# Mutating a nanobody against a Microbacterium Ig-like protein

The starting design was a 126-residue nanobody that set all three of its CDR loops against an Ig-like domain-containing protein from Microbacterium. All structures and binding effects described here were computed, not measured.

Target: MLRALDPAESPASDAYRVPWHVDRDDPAHPLIVNESPDALTYVRIHVADGDHAPDRESWGRMGPGESRELCLCGCDLDDTTVTITWFRADGELEWAWAFVL

Starting nanobody: EVQLVESGGGLVQAGDSLRLSCTASGRGVNRGFMAWFRQAPGKEREFVSVILLLLGRTDYADSVRGRFSISADSAKNTVYLQMNSLKPEDTAVYYCAVVHELDDYYASEPGLWTHWGQGTQVTVSS

In silico complex, binder last:
């Protein structure tokens, strides 16, 4: 089961769902929303666009309902994968989720 | 169009090693996570291993942990499964998989993986 590494892992009795919603009305400028009730910390965005070196953006803390726009201007959207990494507010486990446009 | 091509399967003896490879190509495929699954005759497809390509984070089914190792060459969109100390119970068709989106982040769930290769047969005789 893949999440971020959890060296002190307890059983997965408390399933944790992806907190992100991605609004793709403009795929070159997707809106990424924290739809969970929790603040998320050390939020980082990793963009892989074909053979180009991955870019990284640091978004820091995103509270419940907070959204931010990601600019994928100049990216080949059909060959772009976006990975979000974050921590829960009081957690030590780094979570990861990836999406395409 | 998404293509996943597995290779490296074969017939080996218990205790032997094999290395599988899978190359992903095409557009619109989510290459953030790549995984290996396997299916023995009469059984459901089961999770083997997964890698988060950009960060190199990996995970394994308990049945293979310590014996199998997943790695990747992101420049080639290729993942590898190094299988050591093979046992007859490892006999299966091995499938490479990618996902459009991981809605509940349970990588072990086959229904969350949207694109699959044709599979490569691994047979381990005693």
């Amino acid at each position: 089961m893949l999440r971020a590494l959890d060296p002190a892992e307890s059983p997965a009795s408390d399933a944790y769902r992806v907190p992100w919603h991605v609004d793709r009305d403009d795929p070159a400028h997707p809106l990424i929303v924290n739809e969970s009730p929790d603040a998320l910390t050390y939020v980082r965005i990793h963009v892989a666009d074909g053979d180009h070196a991955p870019d990284r953006e640091s978004w820091g803390r995103m509270g419940p309902g907070e959204s931010r726009e990601l600019c994928l201007c100049g990216c080949d959207l059909d060959d772009t994968t976006v990975t979000i990494t974050w921590f829960r507010a009081d957690g030590e486990l780094e979570w990861a989720w990836a999406f395409v446009l | 169009e998404v293509q996943l091509v597995e290779s490296g399967g074969g017939l080996v003896q218990a205790g032997d090693s094999l290395r599988l490879s899978c190359t992903a190509s095409g557009r619109g495929v989510n290459r953030g996570f790549m995984a290996w699954f396997r299916q023995a005759p009469g059984k459901e497809r089961e999770f083997v291993s997964v890698i988060l390509l950009l960060l190199g984070r990996t995970d394994y089914a308990d049945s293979v942990r310590g014996r199998f190792s997943i790695s990747a060459d992101s420049a080639k969109n290729t993942v590898y499964l190094q299988m050591n100390s093979l046992k007859p119970e490892d006999t299966a068709v091995y499938y490479c998989a990618v996902v459009h989106e991981l809605d509940d982040y349970y990588a072990s769930e086959p229904g969350l993986w949207t694109h699959w290769g044709q599979g490569t047969q691994v047979t381990v005789s005693s």

Numbering runs sequentially along each chain, without an antibody scheme. In CDR1, Arg27 and Arg31 formed salt bridges with an acidic target loop (Asp76, Asp78, Asp79), while Asn30 and Phe33 lay along the target strand around Trp97. CDR2's Leu54 rested on target His46, Ala48 and Pro54, and CDR3's Glu101 paired with target Arg24.

## Gly28→Thr/Tyr105→Phe

Against the target, Gly28→Thr/Tyr105→Phe made for a worse predicted binder. Gly28 in CDR1 had shared a backbone hydrogen bond with target Asp78, and Tyr105 in CDR3 had grazed target Ala15, Tyr16 and Val18. The variant had no reliable pose, and neither mutation could be blamed individually.

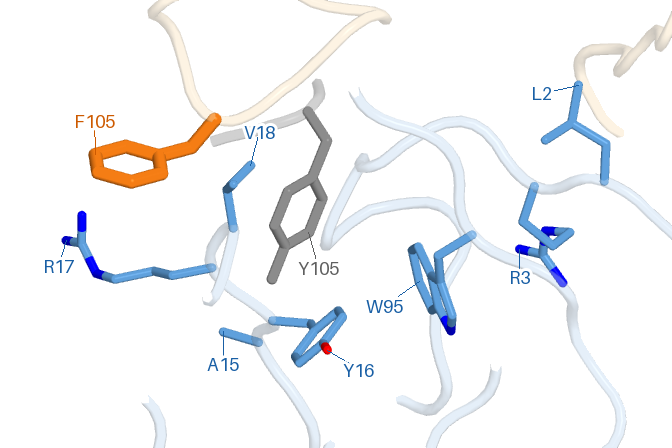
Tyr105→Phe near target Ala15, Tyr16 and Val18, with the old side chain gray, the new one orange and target residues blue. Dashes in these pictures mark polar contacts in a single prediction; the discussion ignores those that don't recur across predictions.

## Val50→Glu

Val50→Glu seemed unfavorable to predicted binding. This CDR2 valine had packed against target Leu2, and with glutamate the complex could not be placed with confidence. A charge probably suited that greasy contact poorly.

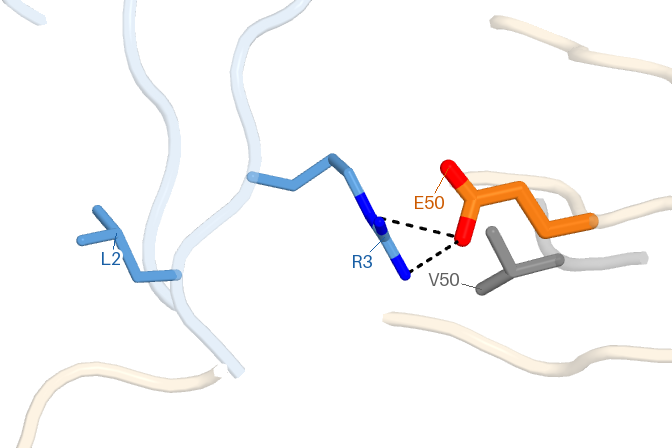
Val50→Glu beside target Leu2 and Arg3.

## Arg31→His

For Arg31→His, the computed call was worse. Arg31 had made a salt bridge with target Asp79 and a backbone hydrogen bond to Thr81. The variant's pose was uncertain, but a shorter, mostly neutral histidine would likely struggle to keep that salt bridge.

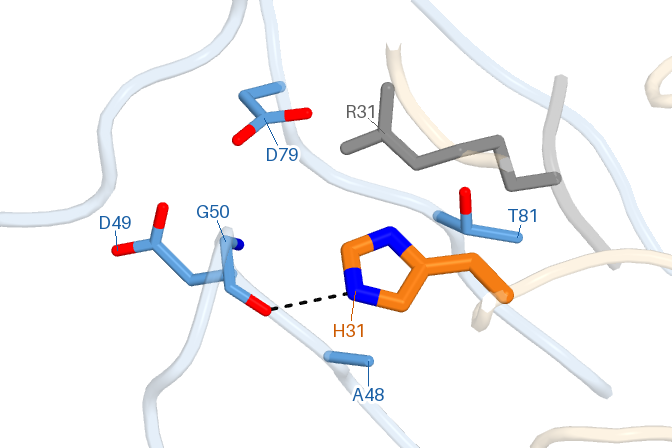
Arg31→His near target Asp79 and Thr81.

## Leu102→Gly/Tyr105→Arg

Leu102→Gly/Tyr105→Arg was worth a look because it improved predicted binding. The nanobody shifted on the target. CDR3's Leu102 had made a backbone hydrogen bond to target Trp97, whereas glycine only brushed Arg24, Trp97 and Val100. Arg105 packed on target Val18, which tyrosine had merely grazed. Either mutation might have helped, and both entered the current lead.

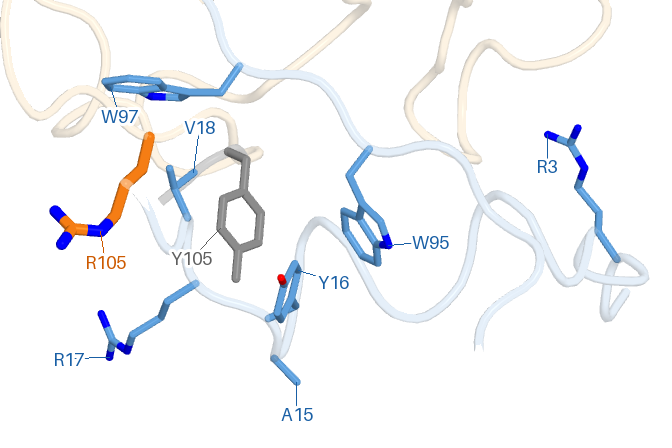
Tyr105→Arg near target Tyr16, Val18 and Trp95.

## Phe33→Leu

The Phe33→Leu variant gave a large gain in predicted affinity and became the current lead. Phenylalanine had packed on target Ala96, Trp97 and Ala98, while leucine made no lasting contact. But the pose moved, and CDR3 engaged: His100 formed a backbone hydrogen bond with target Val100, Asp103 packed on Val18, and Arg105 on Leu93. The bulky ring may have been holding CDR3 away from a better fit.

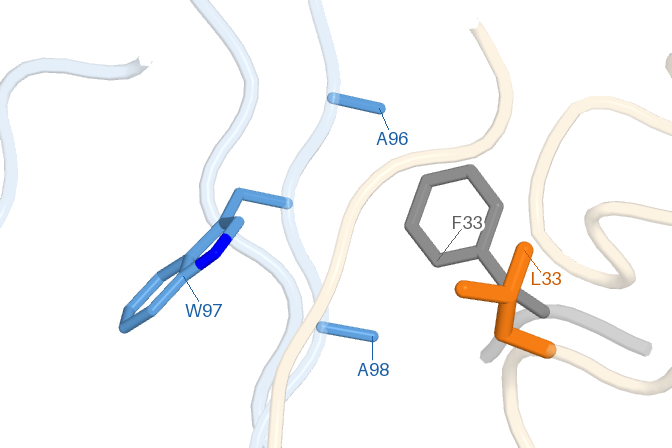
Phe33→Leu opposite target Ala96, Trp97 and Ala98.

## Asp104→Trp/Ser108→Tyr

Carrying Asp104→Trp/Ser108→Tyr, the nanobody was predicted to bind far less well than the current lead. In CDR3, Asp104 had only skimmed target Ala96, and Ser108 had no regular partner. With both aromatics in place, no dependable pose emerged to explain the drop.

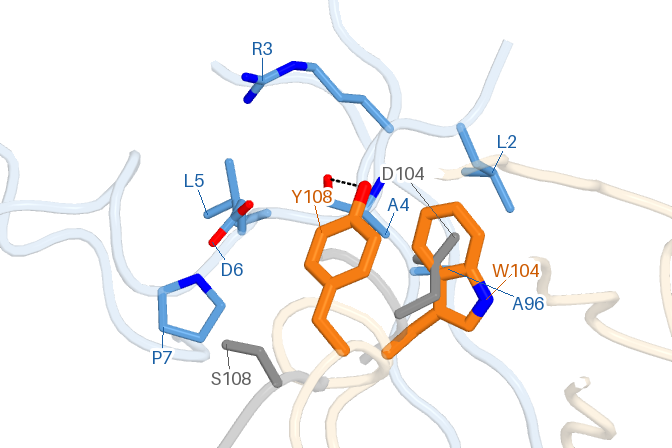
Asp104→Trp/Ser108→Tyr near target Ala96 and the stretch from Leu2 to Pro7.

## Asp104→Trp

Asp104→Trp alone made for a much worse predicted binder. The light touch on target Ala96 again gave way to an unresolved pose, so tryptophan was enough to do the damage. Aspartate might matter more for the loop's shape or solvation than for direct contact.

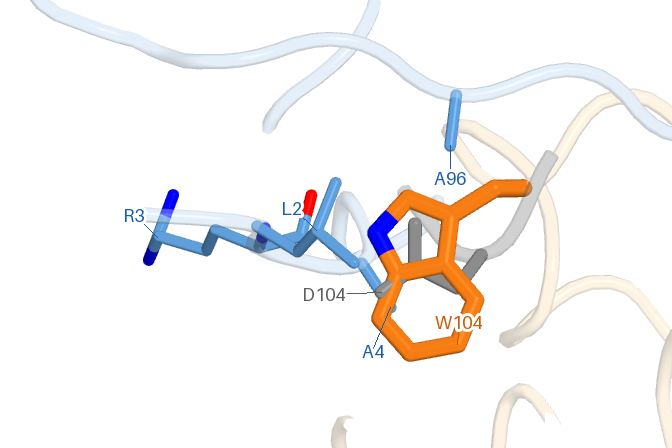
Asp104→Trp near target Leu2 and Ala96.

## Leu55→Ile/Glu101→Asp

Placed in the current lead, Leu55→Ile/Glu101→Asp appeared favorable to modelled binding, and both were kept. CDR2's Leu55 had brushed target Glu94 and Ala96, whereas isoleucine packed on His46 and Thr85. Asp101 preserved glutamate's salt bridge with target Arg24 and its packing on Trp97 and Phe99.

Elsewhere, Leu54 gained contact with target Val47 and Ala48, and Arg105 bonded to the Glu94 backbone, while Gly28 and Arg31 lost their backbone hydrogen bonds to Asp78 and Thr81. Snugger CDR2 packing may explain the gain, though neither mutation was tried alone.

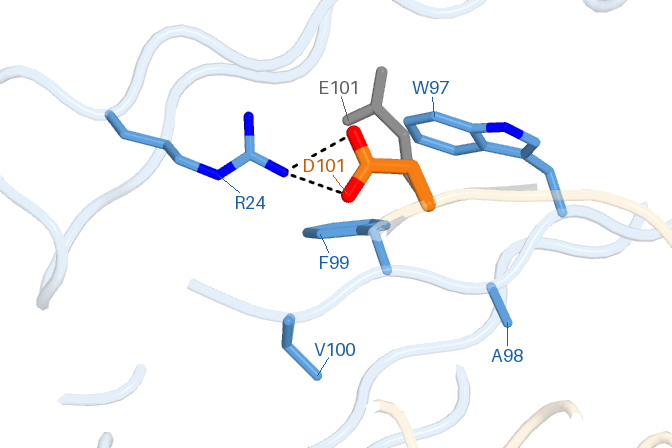
Glu101→Asp beside target Arg24, Trp97 and Phe99.

## Arg105→His

The prediction for Arg105→His came out better, and it joined the current lead. Arginine had packed on target Leu93 and Trp95 and hydrogen-bonded to the Glu94 backbone. Histidine kept only Trp95. The contacts alone did not explain the gain, though a compact ring may settle against tryptophan more easily than a long, flexible chain.

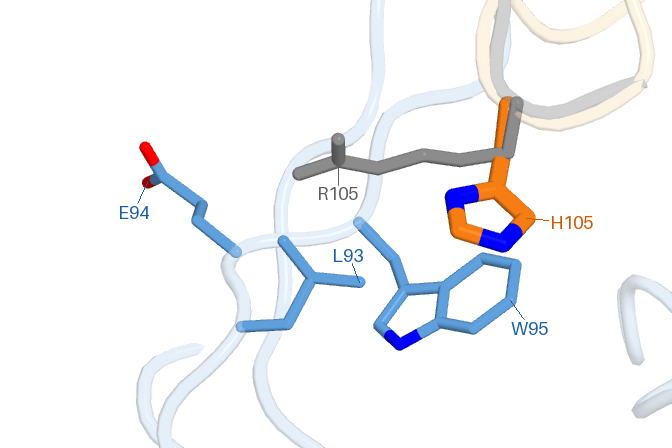
Arg105→His beside target Leu93, Glu94 and Trp95.

## Asp59→Trp/Ser108→Tyr

Asp59→Trp/Ser108→Tyr deserved a look because it sharply impaired predicted binding. Neither original residue had held a steady contact. Now CDR2's Trp59 packed on target Met1, and Tyr108 on Ala4, Leu5 and Pro7. The pose shifted, bringing nanobody Phe47 onto target Ala4 and restoring the Arg31 bond to Thr81, but Leu54 lost Val47 and Val82. Contacts at the target's N-terminus seemed a poor trade for that strand packing.

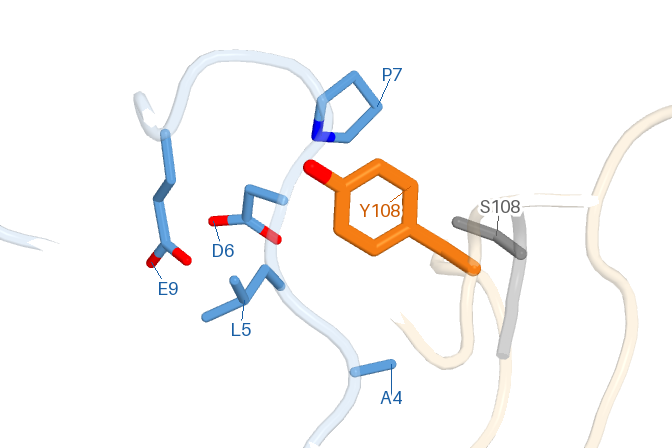
Ser108→Tyr near target Ala4, Leu5 and Pro7.

## Asp103→Ala

The Asp103→Ala variant showed a loss of predicted affinity. Aspartate had packed on target Val18 and Trp97, while alanine only grazed these and Ala96. Nanobody Tyr106 picked up Val18, apparently without making up the difference. Alanine was probably too short to fill the space.

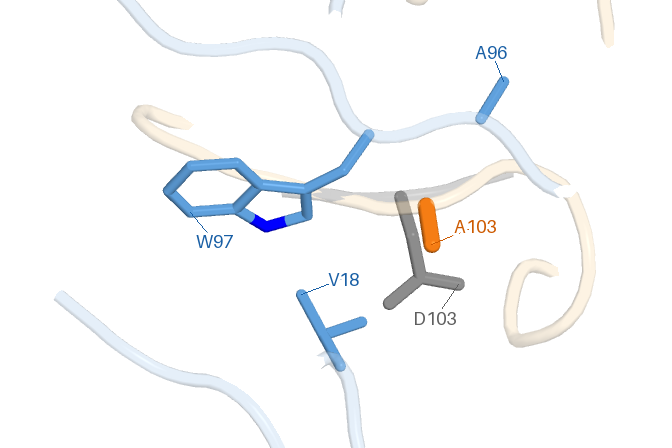
Asp103→Ala near target Val18, Ala96 and Trp97.

## His100→Leu

With His100→Leu, the nanobody fell far behind the current lead in modelled binding. His100 had both packed on target Val100 and hydrogen-bonded to it, backbone to backbone. Leucine has the same backbone atoms yet yielded no trustworthy pose, suggesting that the histidine side chain helped position this stretch of CDR3.

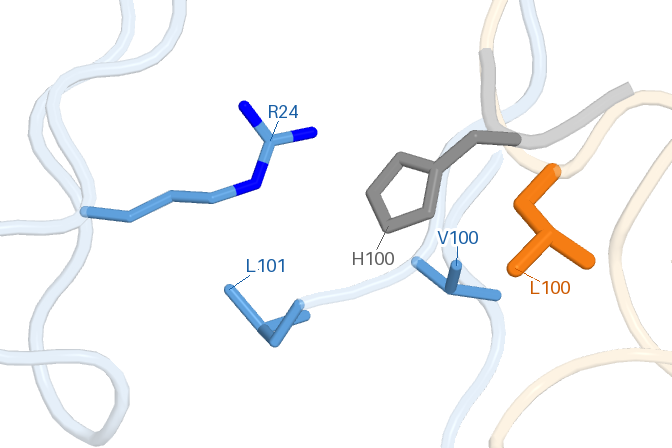
His100→Leu near target Val100 and Leu101, with the variant overlaid on the earlier design's pose.

## Gly102→His

Gly102→His made for a far weaker predicted binder. By this point Gly102 shared a backbone hydrogen bond with target Ala98, and the histidine variant found no convincing placement. Glycine's small size and flexibility probably allowed that close approach to the strand.

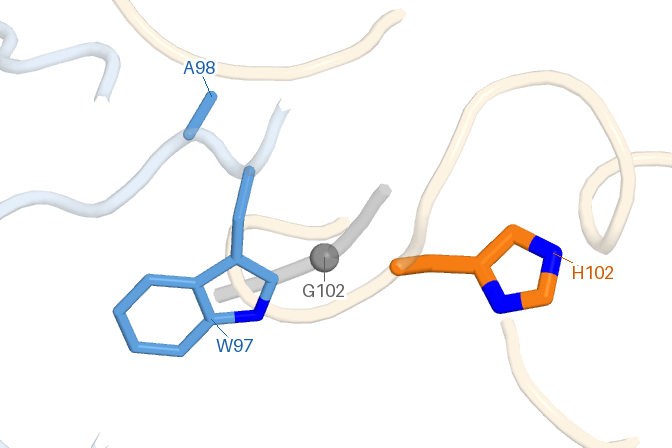
Gly102→His near target Trp97 and Ala98, with the variant overlaid on the earlier design's pose.

## Arg31→Lys/Asp104→Trp

Arg31→Lys/Asp104→Trp looked strongly unfavorable to computed binding. Lysine kept the salt bridge with target Asp79 but lost arginine's packing on Gly50 and its hydrogen bonds to the Gly50 and Asp79 backbones. Trp104 packed on target Ala96, which aspartate had skimmed, and made a backbone hydrogen bond there. Nanobody Arg57 also gained a salt bridge with target Glu94. Since Trp104 had already fared badly alone, lysine's share remained unclear.

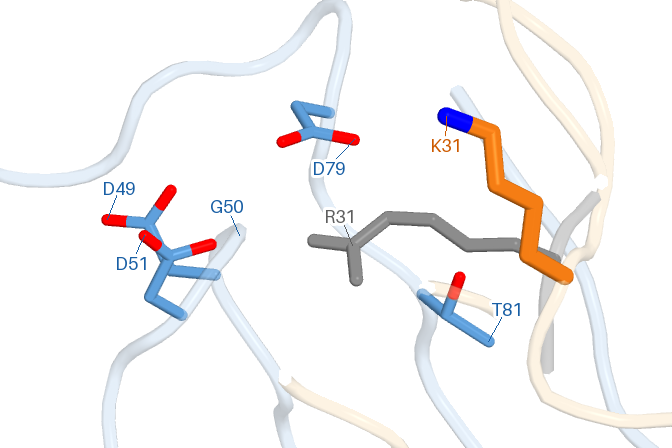
Arg31→Lys near target Gly50 and Asp79.

## Asp104→Trp/Glu109→Arg

For Asp104→Trp/Glu109→Arg, the predicted verdict was much worse. Trp104 replaced a glancing contact with packing on target Leu2 and Ala96, plus a backbone hydrogen bond to Ala96. CDR3's position 109, previously unengaged, joined Tyr106 on target Leu5, and Arg57 paired with Glu94. However, Leu54 lost target Val82 and Asp103 lost Trp97. The additions may have disturbed more valuable packing.

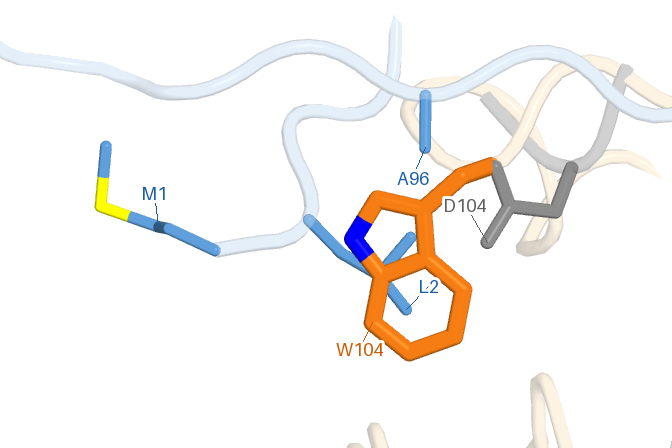
Asp104→Trp beside target Met1, Leu2 and Ala96.

## Asp59→Trp

Carrying only Asp59→Trp, the nanobody underperformed the current lead by a wide margin in predicted binding. Neither aspartate nor tryptophan held a steady target contact, yet the pose moved and Arg27 lost its salt bridge with target Asp78. The effect was presumably indirect.

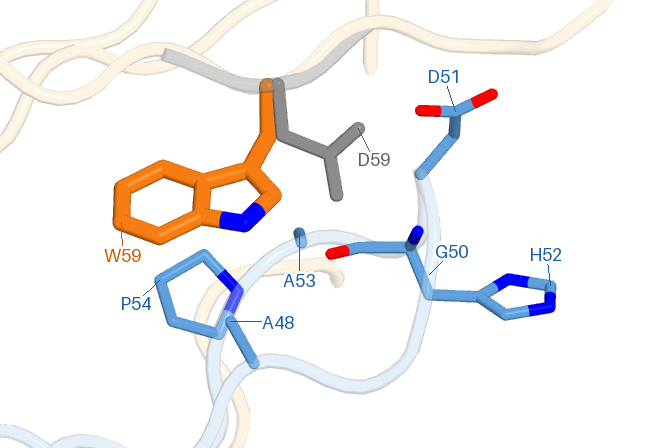
Asp59→Trp with target Ala48 and Gly50 through Pro54, the old nanobody overlaid on the new pose.

## The final design

The best design combined Phe33→Leu, Leu55→Ile, Glu101→Asp, Leu102→Gly and Tyr105→His, the last by way of arginine. It was predicted to bind far better than the start, with a confidently modelled interface.

Final nanobody: EVQLVESGGGLVQAGDSLRLSCTASGRGVNRGLMAWFRQAPGKEREFVSVILLLIGRTDYADSVRGRFSISADSAKNTVYLQMNSLKPEDTAVYYCAVVHDGDDHYASEPGLWTHWGQGTQVTVSS

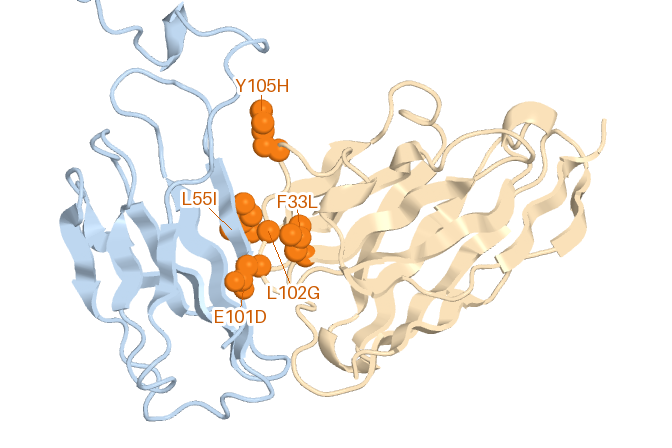
The final complex, with the target pale blue, the nanobody pale orange and side chains that differ from the start as orange spheres.

## What this target wants

The predictions favored a CDR3 lying close along the target from Trp95 to Val100. His100 and a side-chain-free Gly102 made the backbone hydrogen bonds, and an acid at 101 met target Arg24. Asp103 had enough reach for target Val18 and Trp97, while the rings of His105 and Tyr106 rested on Trp95. Leucine at 33, smaller than phenylalanine, seemed to permit this arrangement.

On either side, the models favored aliphatic residues at 52, 54 and 55 against the target strands bearing His46 and Thr83, and arginines at 27 and 31 facing target Asp78 and Asp79.

They disfavored glutamate at 50, histidine at 31 or 102, leucine at 100, alanine at 103, and tryptophan at 59 or 104. Extra contacts with the target's N-terminus did not rescue variants that gave up packing on its strands.